# Mutating a nanobody against an archaeal PAS domain-containing protein

The target is a PAS domain-containing protein from Archaea: MAKQESKTQHEELIKGVYEQLKEVLEESKQAIYIYYDDTHKICNQRFASLLGYKSVEEWSAVNKPFTEAFVNDESQEILVTTYRNAMEDKIGSDIEVSWKKKTGESVRTKVIMVPISHNGELLALHFISKI

The starting nanobody, numbered sequentially along the chain, is: QVQLVESGGGLVQPGGSLRLSCAASGFNFRISSLTWVRQAPGKGPEWIATIYPYNLAKYADSTKGRFTISRDNAKNTLYLQMTSLKPEDTALYYCAFLRKGSFPSLGGAYRGPGTQVTVSS

Co-folded model of the target and the binder:
Amino acid sequence: MAKQESKTQHEELIKGVYEQLKEVLEESKQAIYIYYDDTHKICNQRFASLLGYKSVEEWSAVNKPFTEAFVNDESQEILVTTYRNAMEDKIGSDIEVSWKKKTGESVRTKVIMVPISHNGELLALHFISKI
Amino acid sequence: QVQLVESGGGLVQPGGSLRLSCAASGFNFRISSLTWVRQAPGKGPEWIATIYPYNLAKYADSTKGRFTISRDNAKNTLYLQMTSLKPEDTALYYCAFLRKGSFPSLGGAYRGPGTQVTVSS
Repeated sequence: MAKQESKTQHEELIKGVYEQLKEVLEESKQAIYIYYDDTHKICNQRFASLLGYKSVEEWSAVNKPFTEAFVNDESQEILVTTYRNAMEDKIGSDIEVSWKKKTGESVRTKVIMVPISHNGELLALHFISKI
Repeated sequence: QVQLVESGGGLVQPGGSLRLSCAASGFNFRISSLTWVRQAPGKGPEWIATIYPYNLAKYADSTKGRFTISRDNAKNTLYLQMTSLKPEDTALYYCAFLRKGSFPSLGGAYRGPGTQVTVSS
């Protein structure tokens, strides 16, 4: 079913976003991710490694609710609330988030959210750095 | 134009299950917070569950463990899976969407007409 829709608007959108941001993703000294939904998310290798994943592809393939998979309970509400405000107000924002690594260990980082637009779709770049 | 249309209600025996759907259009579904609310005859509205961006879900104590909120962004559809239904769950169920800056009442919220759930033996 999902594979039959390989040319869906969501898949084309994510490919386009990757191409638009390829240089930022590959050249940045910061970990970066972009979240469209649980099955359409991209990051750079620095972010995948920060959370203990071998590759971007391994991280992107995790098919669980994002907050359940990657975010410790104490940070779930602040992440979601800040994301909602950034997207609704189209303003930049920064917070601290405690992440779940693949191993189950935690890592705490600063997260800076930057709203962007691609082909009329509103997205947020998440720039990640260790505290 | 915002539209929310609920379906999937009906008559069910105690202990039964139903899945409600809310078809949505006219707003950015993916980044929105979406809510199920119910209202029994002669009572005020009761919050059931809200799903936030990143698929974070929160539930009212009265339905926690029995009801599951979810959504399908490809279909712009919100769901409520209800199990272990009790006569006390009999109500009109509707989905709601609140834009930031809207009035903080159901009168200022975008909501559907609702779907009736009746739990009776």

All structures and effects on binding described here are computed rather than measured.

## 1. N55G

The CDR2 mutation N55G raises predicted affinity, and this variant becomes the current lead. N55 rests against target D38 and hydrogen-bonds to it, whereas glycine only brushes the surface. The binder's Y54 gives up contact with target V80 but gains a backbone hydrogen bond to Y35, while binder I31 and P53 pick up target Y83 and R84, respectively. Removing the side chain may let the loop settle more favorably.

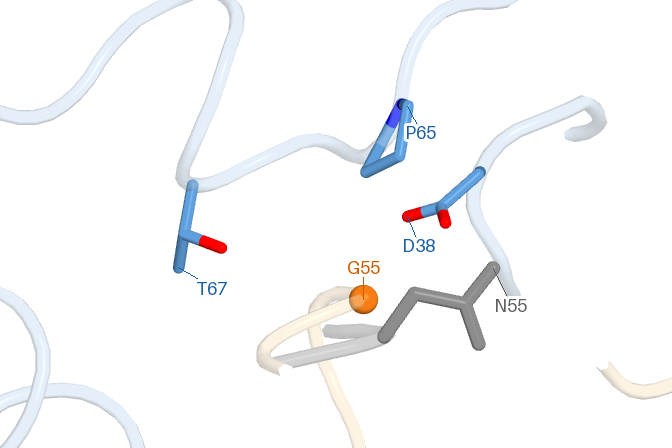
N55G beside target D38, P65 and T67, with the old side chain gray, the new one orange and target residues blue. Dashes in these pictures mark polar contacts in a single prediction; the text counts only contacts that most of the models share.

## 2. S33G and L56V

With S33G in CDR1 and L56V in CDR2, predicted binding is weaker, so neither is kept. Glycine loses serine's hydrogen bond to target R84. The shorter valine meets target T67 and V80 but no longer lies against Q76. Either loss could be responsible.

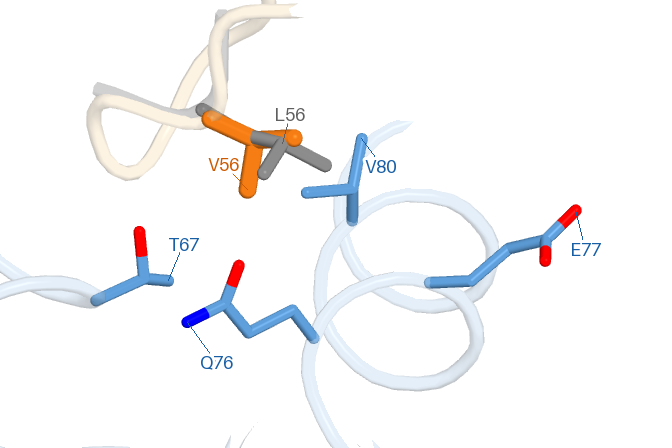
L56V with target T67, Q76, E77 and V80.

## 3. S33E, Y54I and L56D

Combining S33E in CDR1 with Y54I and L56D in CDR2 makes the modelled interaction much weaker, and the lead stands. No reliable pose emerges. In the lead, binder Y54 sits among largely hydrophobic target residues and L56 touches target V80. Putting a charge beside that valine may be costly, though its effect cannot be separated from the others.

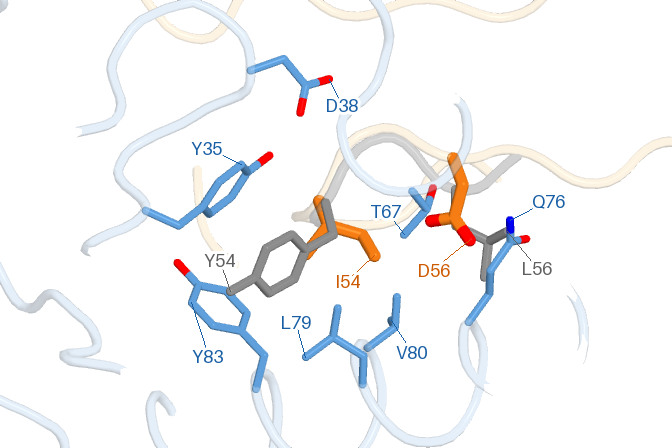
Y54I and L56D superimposed on the lead's pose, near target Y35, T67, Q76, V80 and Y83.

## 4. Y54L and L98P

Predicted affinity is higher with Y54L in CDR2 and L98P in CDR3, and both carry forward. Leucine forfeits tyrosine's hydrogen bonds to target Y33 and H126, but nestles among Y35, F66, L79, V80 and Y83 and retains backbone bonding to T67. Hydrophobic fit may matter more here than the hydroxyl. Binder L98 only grazes target R84 and P98 makes no lasting contact, though proline could influence loop shape.

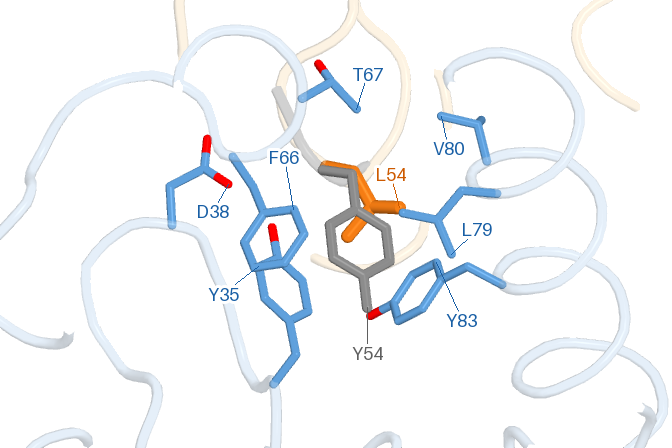
Y54L among target Y35, F66, T67, L79, V80 and Y83.

## 5. S33R and F103E

S33R in CDR1 and F103E in CDR3 together strengthen predicted binding, giving a new lead. Arginine lies against target R84, which serine hardly reaches, but this brings two positive charges together. Neither residue at binder position 103 holds a steady contact. These contacts do not readily explain the gain.

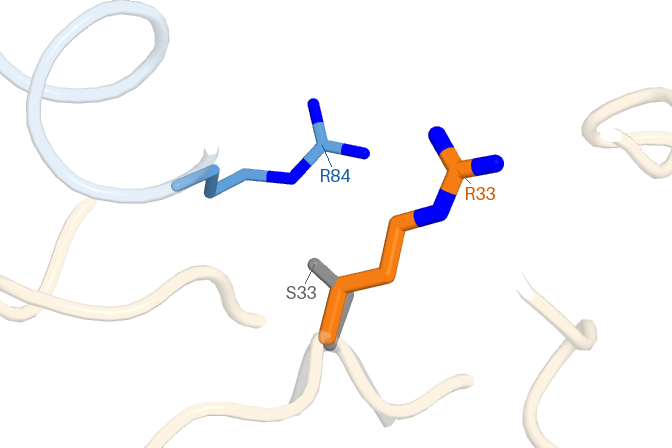
S33R next to target R84.

## 6. R99G

The CDR3 mutation R99G leaves predicted affinity about the same and is not adopted. Consistent with this, neither arginine nor glycine engages the target steadily.

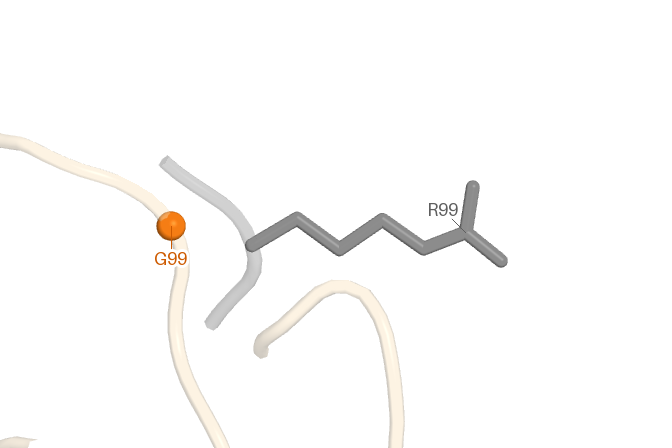
R99G, with no target residue near enough to draw.

## 7. R30Y, P53T and L54P

The modelled interaction gets stronger with R30Y in CDR1 plus P53T and L54P in CDR2, and all three enter the lead. Y30 loses arginine's salt bridge to target E121, yet still contacts Y36 and hydrogen-bonds to the L122 backbone. T53 keeps target Y83 and trades R84 for Y35, while P54 preserves most of leucine's hydrophobic contacts.

Binder G55 also gains backbone hydrogen bonds to target D38 and T67. Shifting the proline along by one residue may shape the loop for these bonds, although this variant isolates no single cause.

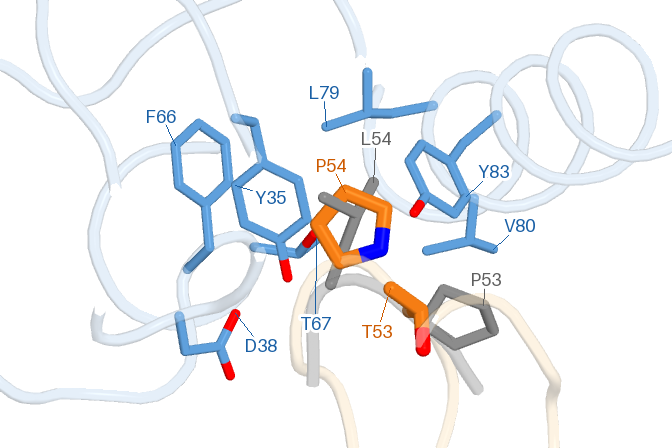
L54P and P53T with target Y35, D38, F66, T67, V80 and Y83.

## 8. R33P and G55A

Pairing R33P in CDR1 with G55A in CDR2 sharply lowers predicted affinity, and both are discarded. P33 still touches target R84. Alanine meets target P65 but loses glycine's backbone hydrogen bonds to D38, T67 and E68, and binder P54 and A57 lose theirs too. Even a methyl group may displace this loop, though the proline could share the blame.

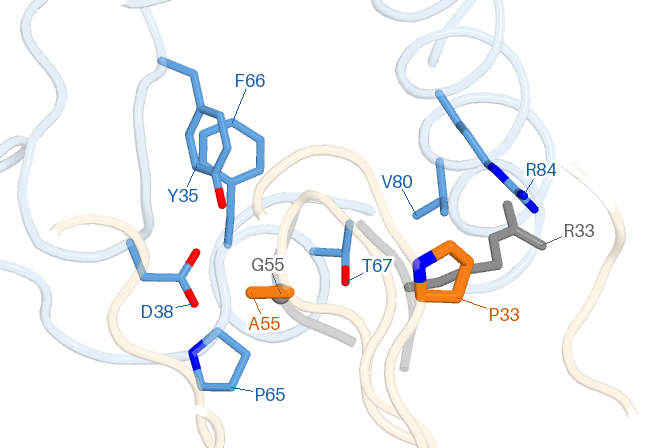
G55A and R33P with target D38, P65, T67 and R84.

## 9. Y52Q and L56Q

Two CDR2 mutations, Y52Q and L56Q, make predicted binding far weaker, leaving the lead unchanged. The variant cannot be placed reliably on the target. Both original side chains cover target V80, and polar glutamines are probably poor partners for that nonpolar surface.

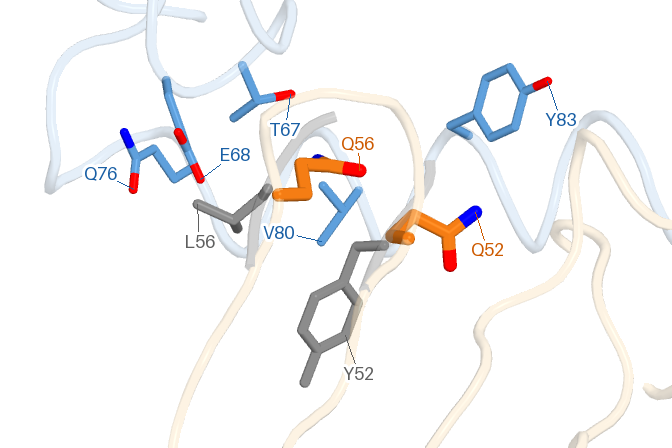
L56Q and Y52Q overlaid on the lead's pose, with target T67, E68, Q76, V80 and Y83.

## 10. G55R

On its own, G55R in CDR2 greatly weakens the modelled interaction and is rejected. Its binding geometry is uncertain. In the lead, glycine's backbone bonds to target D38, T67 and E68, an approach that probably leaves no room for arginine, despite the acidic neighbors.

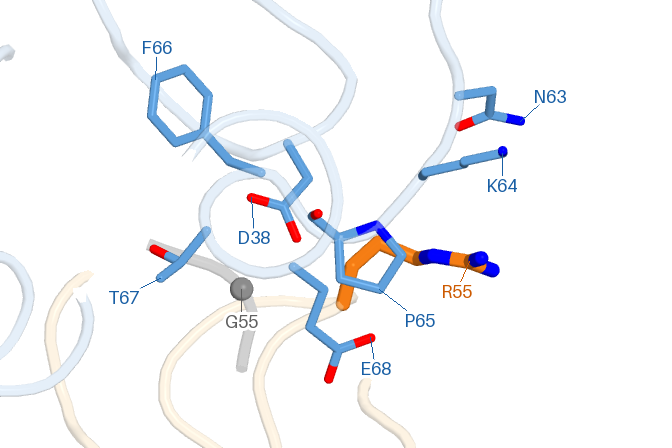
G55R placed in the lead's pose, near target D38, P65, T67 and E68.

## 11. R33S, P54F and A57K

Predicted affinity is much lower with R33S in CDR1 and P54F and A57K in CDR2, so the lead stays. Phenylalanine retains proline's hydrophobic partners and adds target L79, but binder G55 loses its bonds to target D38 and T67. Serine scarcely reaches target R84, and lysine lacks alanine's backbone bond to target E68. The added contacts apparently cannot offset these losses.

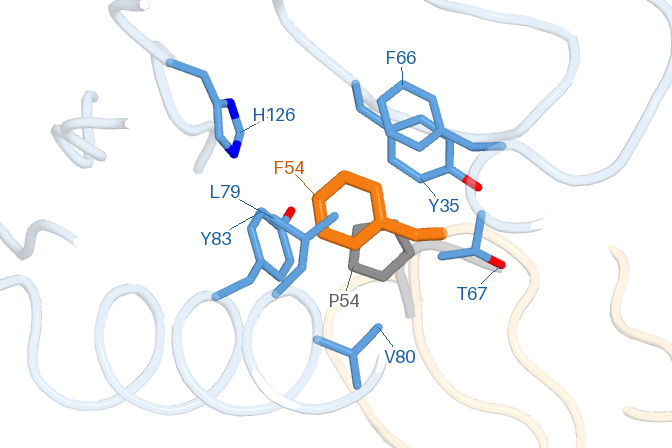
P54F among target Y35, F66, L79, V80 and Y83.

## 12. Y30H and L56I

Y30H in CDR1 with L56I in CDR2 gives far weaker predicted binding, and neither is retained. Histidine preserves tyrosine's contacts with target Y36 and L122. Isoleucine keeps target Q76 and V80 but loses T67 and E68, and binder G55 and A57 lose their backbone bonds to E68. Branching close to the backbone may disturb the loop, though histidine's contribution remains unresolved.

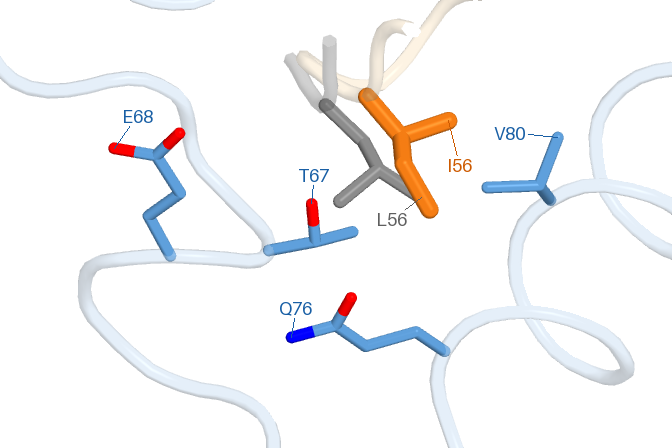
L56I beside target T67, E68, Q76 and V80.

## 13. T53P

Restoring proline in CDR2 through T53P weakens the modelled interaction, so the lead keeps threonine. Proline touches target Y83 but not Y35, and binder G55 loses its bond to target D38. Although other contacts form, threonine appears to seat the loop better alongside binder P54.

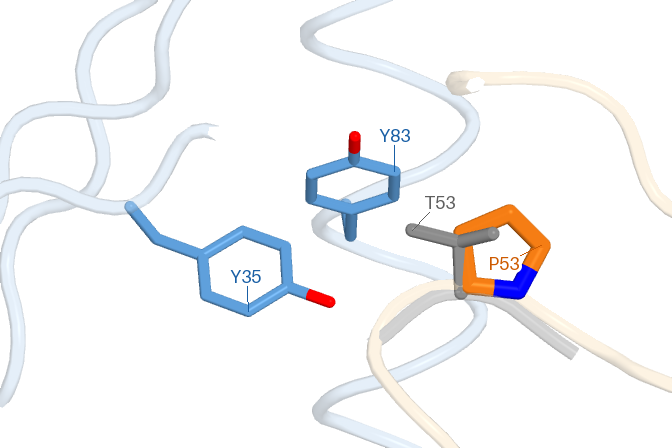
T53P with target Y35 and Y83.

## 14. K100R

With K100R in CDR3, predicted binding is essentially unchanged, and lysine stays. Both side chains lie against target R84, hydrogen-bond to N85 and form a salt bridge with D89. Arginine adds a bridge to target E88, whose benefit may be cancelled by the cost of shedding water.

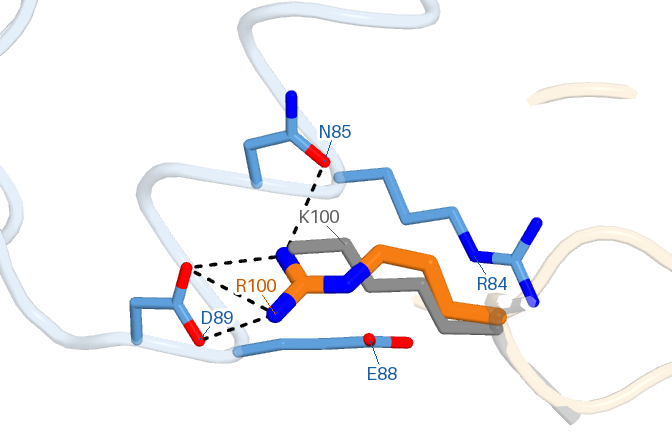
K100R near target R84, N85, E88 and D89.

## 15. I31F

Predicted affinity falls steeply with I31F in CDR1, and the mutation is dropped. Isoleucine fits against target Y83 and M87, whereas the phenylalanine variant has no dependable pose. The ring may be too bulky for this site.

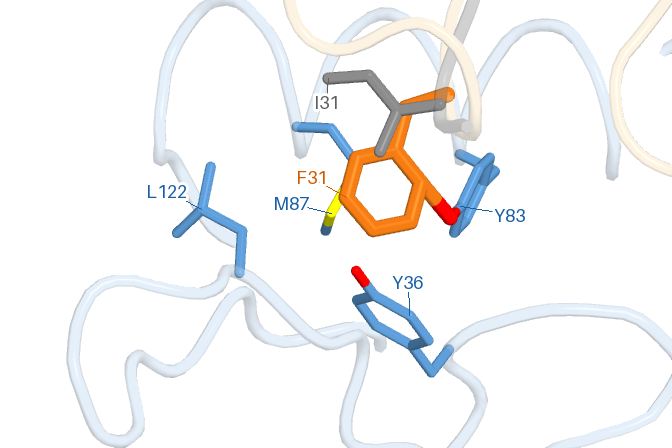
I31F with target Y36, Y83, M87 and L122.

## 16. T53P and P54Y

T53P and P54Y restore two starting CDR2 residues and make the modelled interaction much weaker, so the lead holds. Tyrosine recovers its hydrogen bonds to target Y33 and H126. However, binder position 53 loses target Y35, and binder G55 loses its bonds to target D38, T67 and E68. This suggests that seating the backbone outweighs tyrosine's extra contacts.

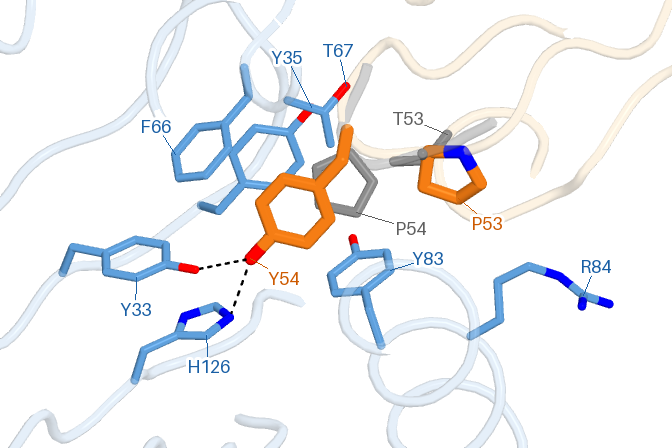
P54Y and T53P with target Y33, Y35, T67, Y83 and H126.

## What this target wants from a binder

The best design is variant 7, with far higher predicted affinity than the start. It carries R30Y, S33R, P53T, Y54P, N55G, L98P and F103E: QVQLVESGGGLVQPGGSLRLSCAASGFNFYISRLTWVRQAPGKGPEWIATIYTPGLAKYADSTKGRFTISRDNAKNTLYLQMTSLKPEDTALYYCAFPRKGSEPSLGGAYRGPGTQVTVSS

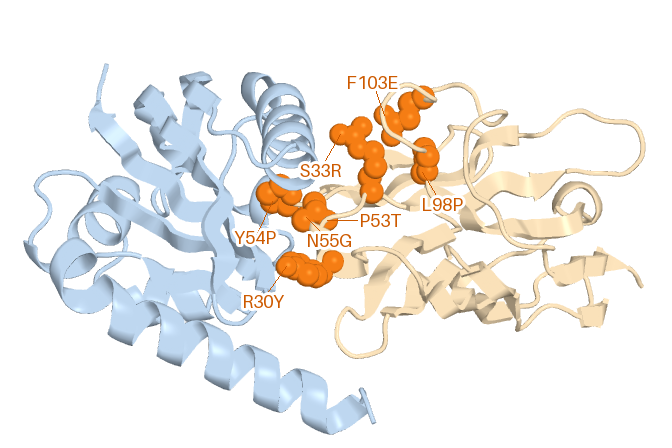
The final complex, with the target pale blue, the binder pale orange and side chains that differ from the start as orange spheres.

The predictions favor a CDR2 whose backbone hydrogen-bonds to target D38, T67 and E68. Single mutations support glycine at binder position 55 and threonine over proline at 53. Evidence from combined mutations favors a compact proline at 54 against target Y35, F66, V80 and Y83, with binder Y52 and L56 covering V80.

In CDR1, isoleucine at 31 suits target Y83 and M87, and binder Y30 rests on target Y36. In CDR3, either lysine or arginine at 100 pairs with target D89. Binder R33, P98 and E103 all meet target R84 in the final model, the last through a salt bridge, but their individual value is untested.

The predictions disfavor a side chain at binder position 55 and phenylalanine at 31. Less certainly, they disfavor aromatic rings at 54 and polar or beta-branched residues at 56. Extra side-chain contacts appear to be a poor trade when they disrupt the backbone bonding of CDR2.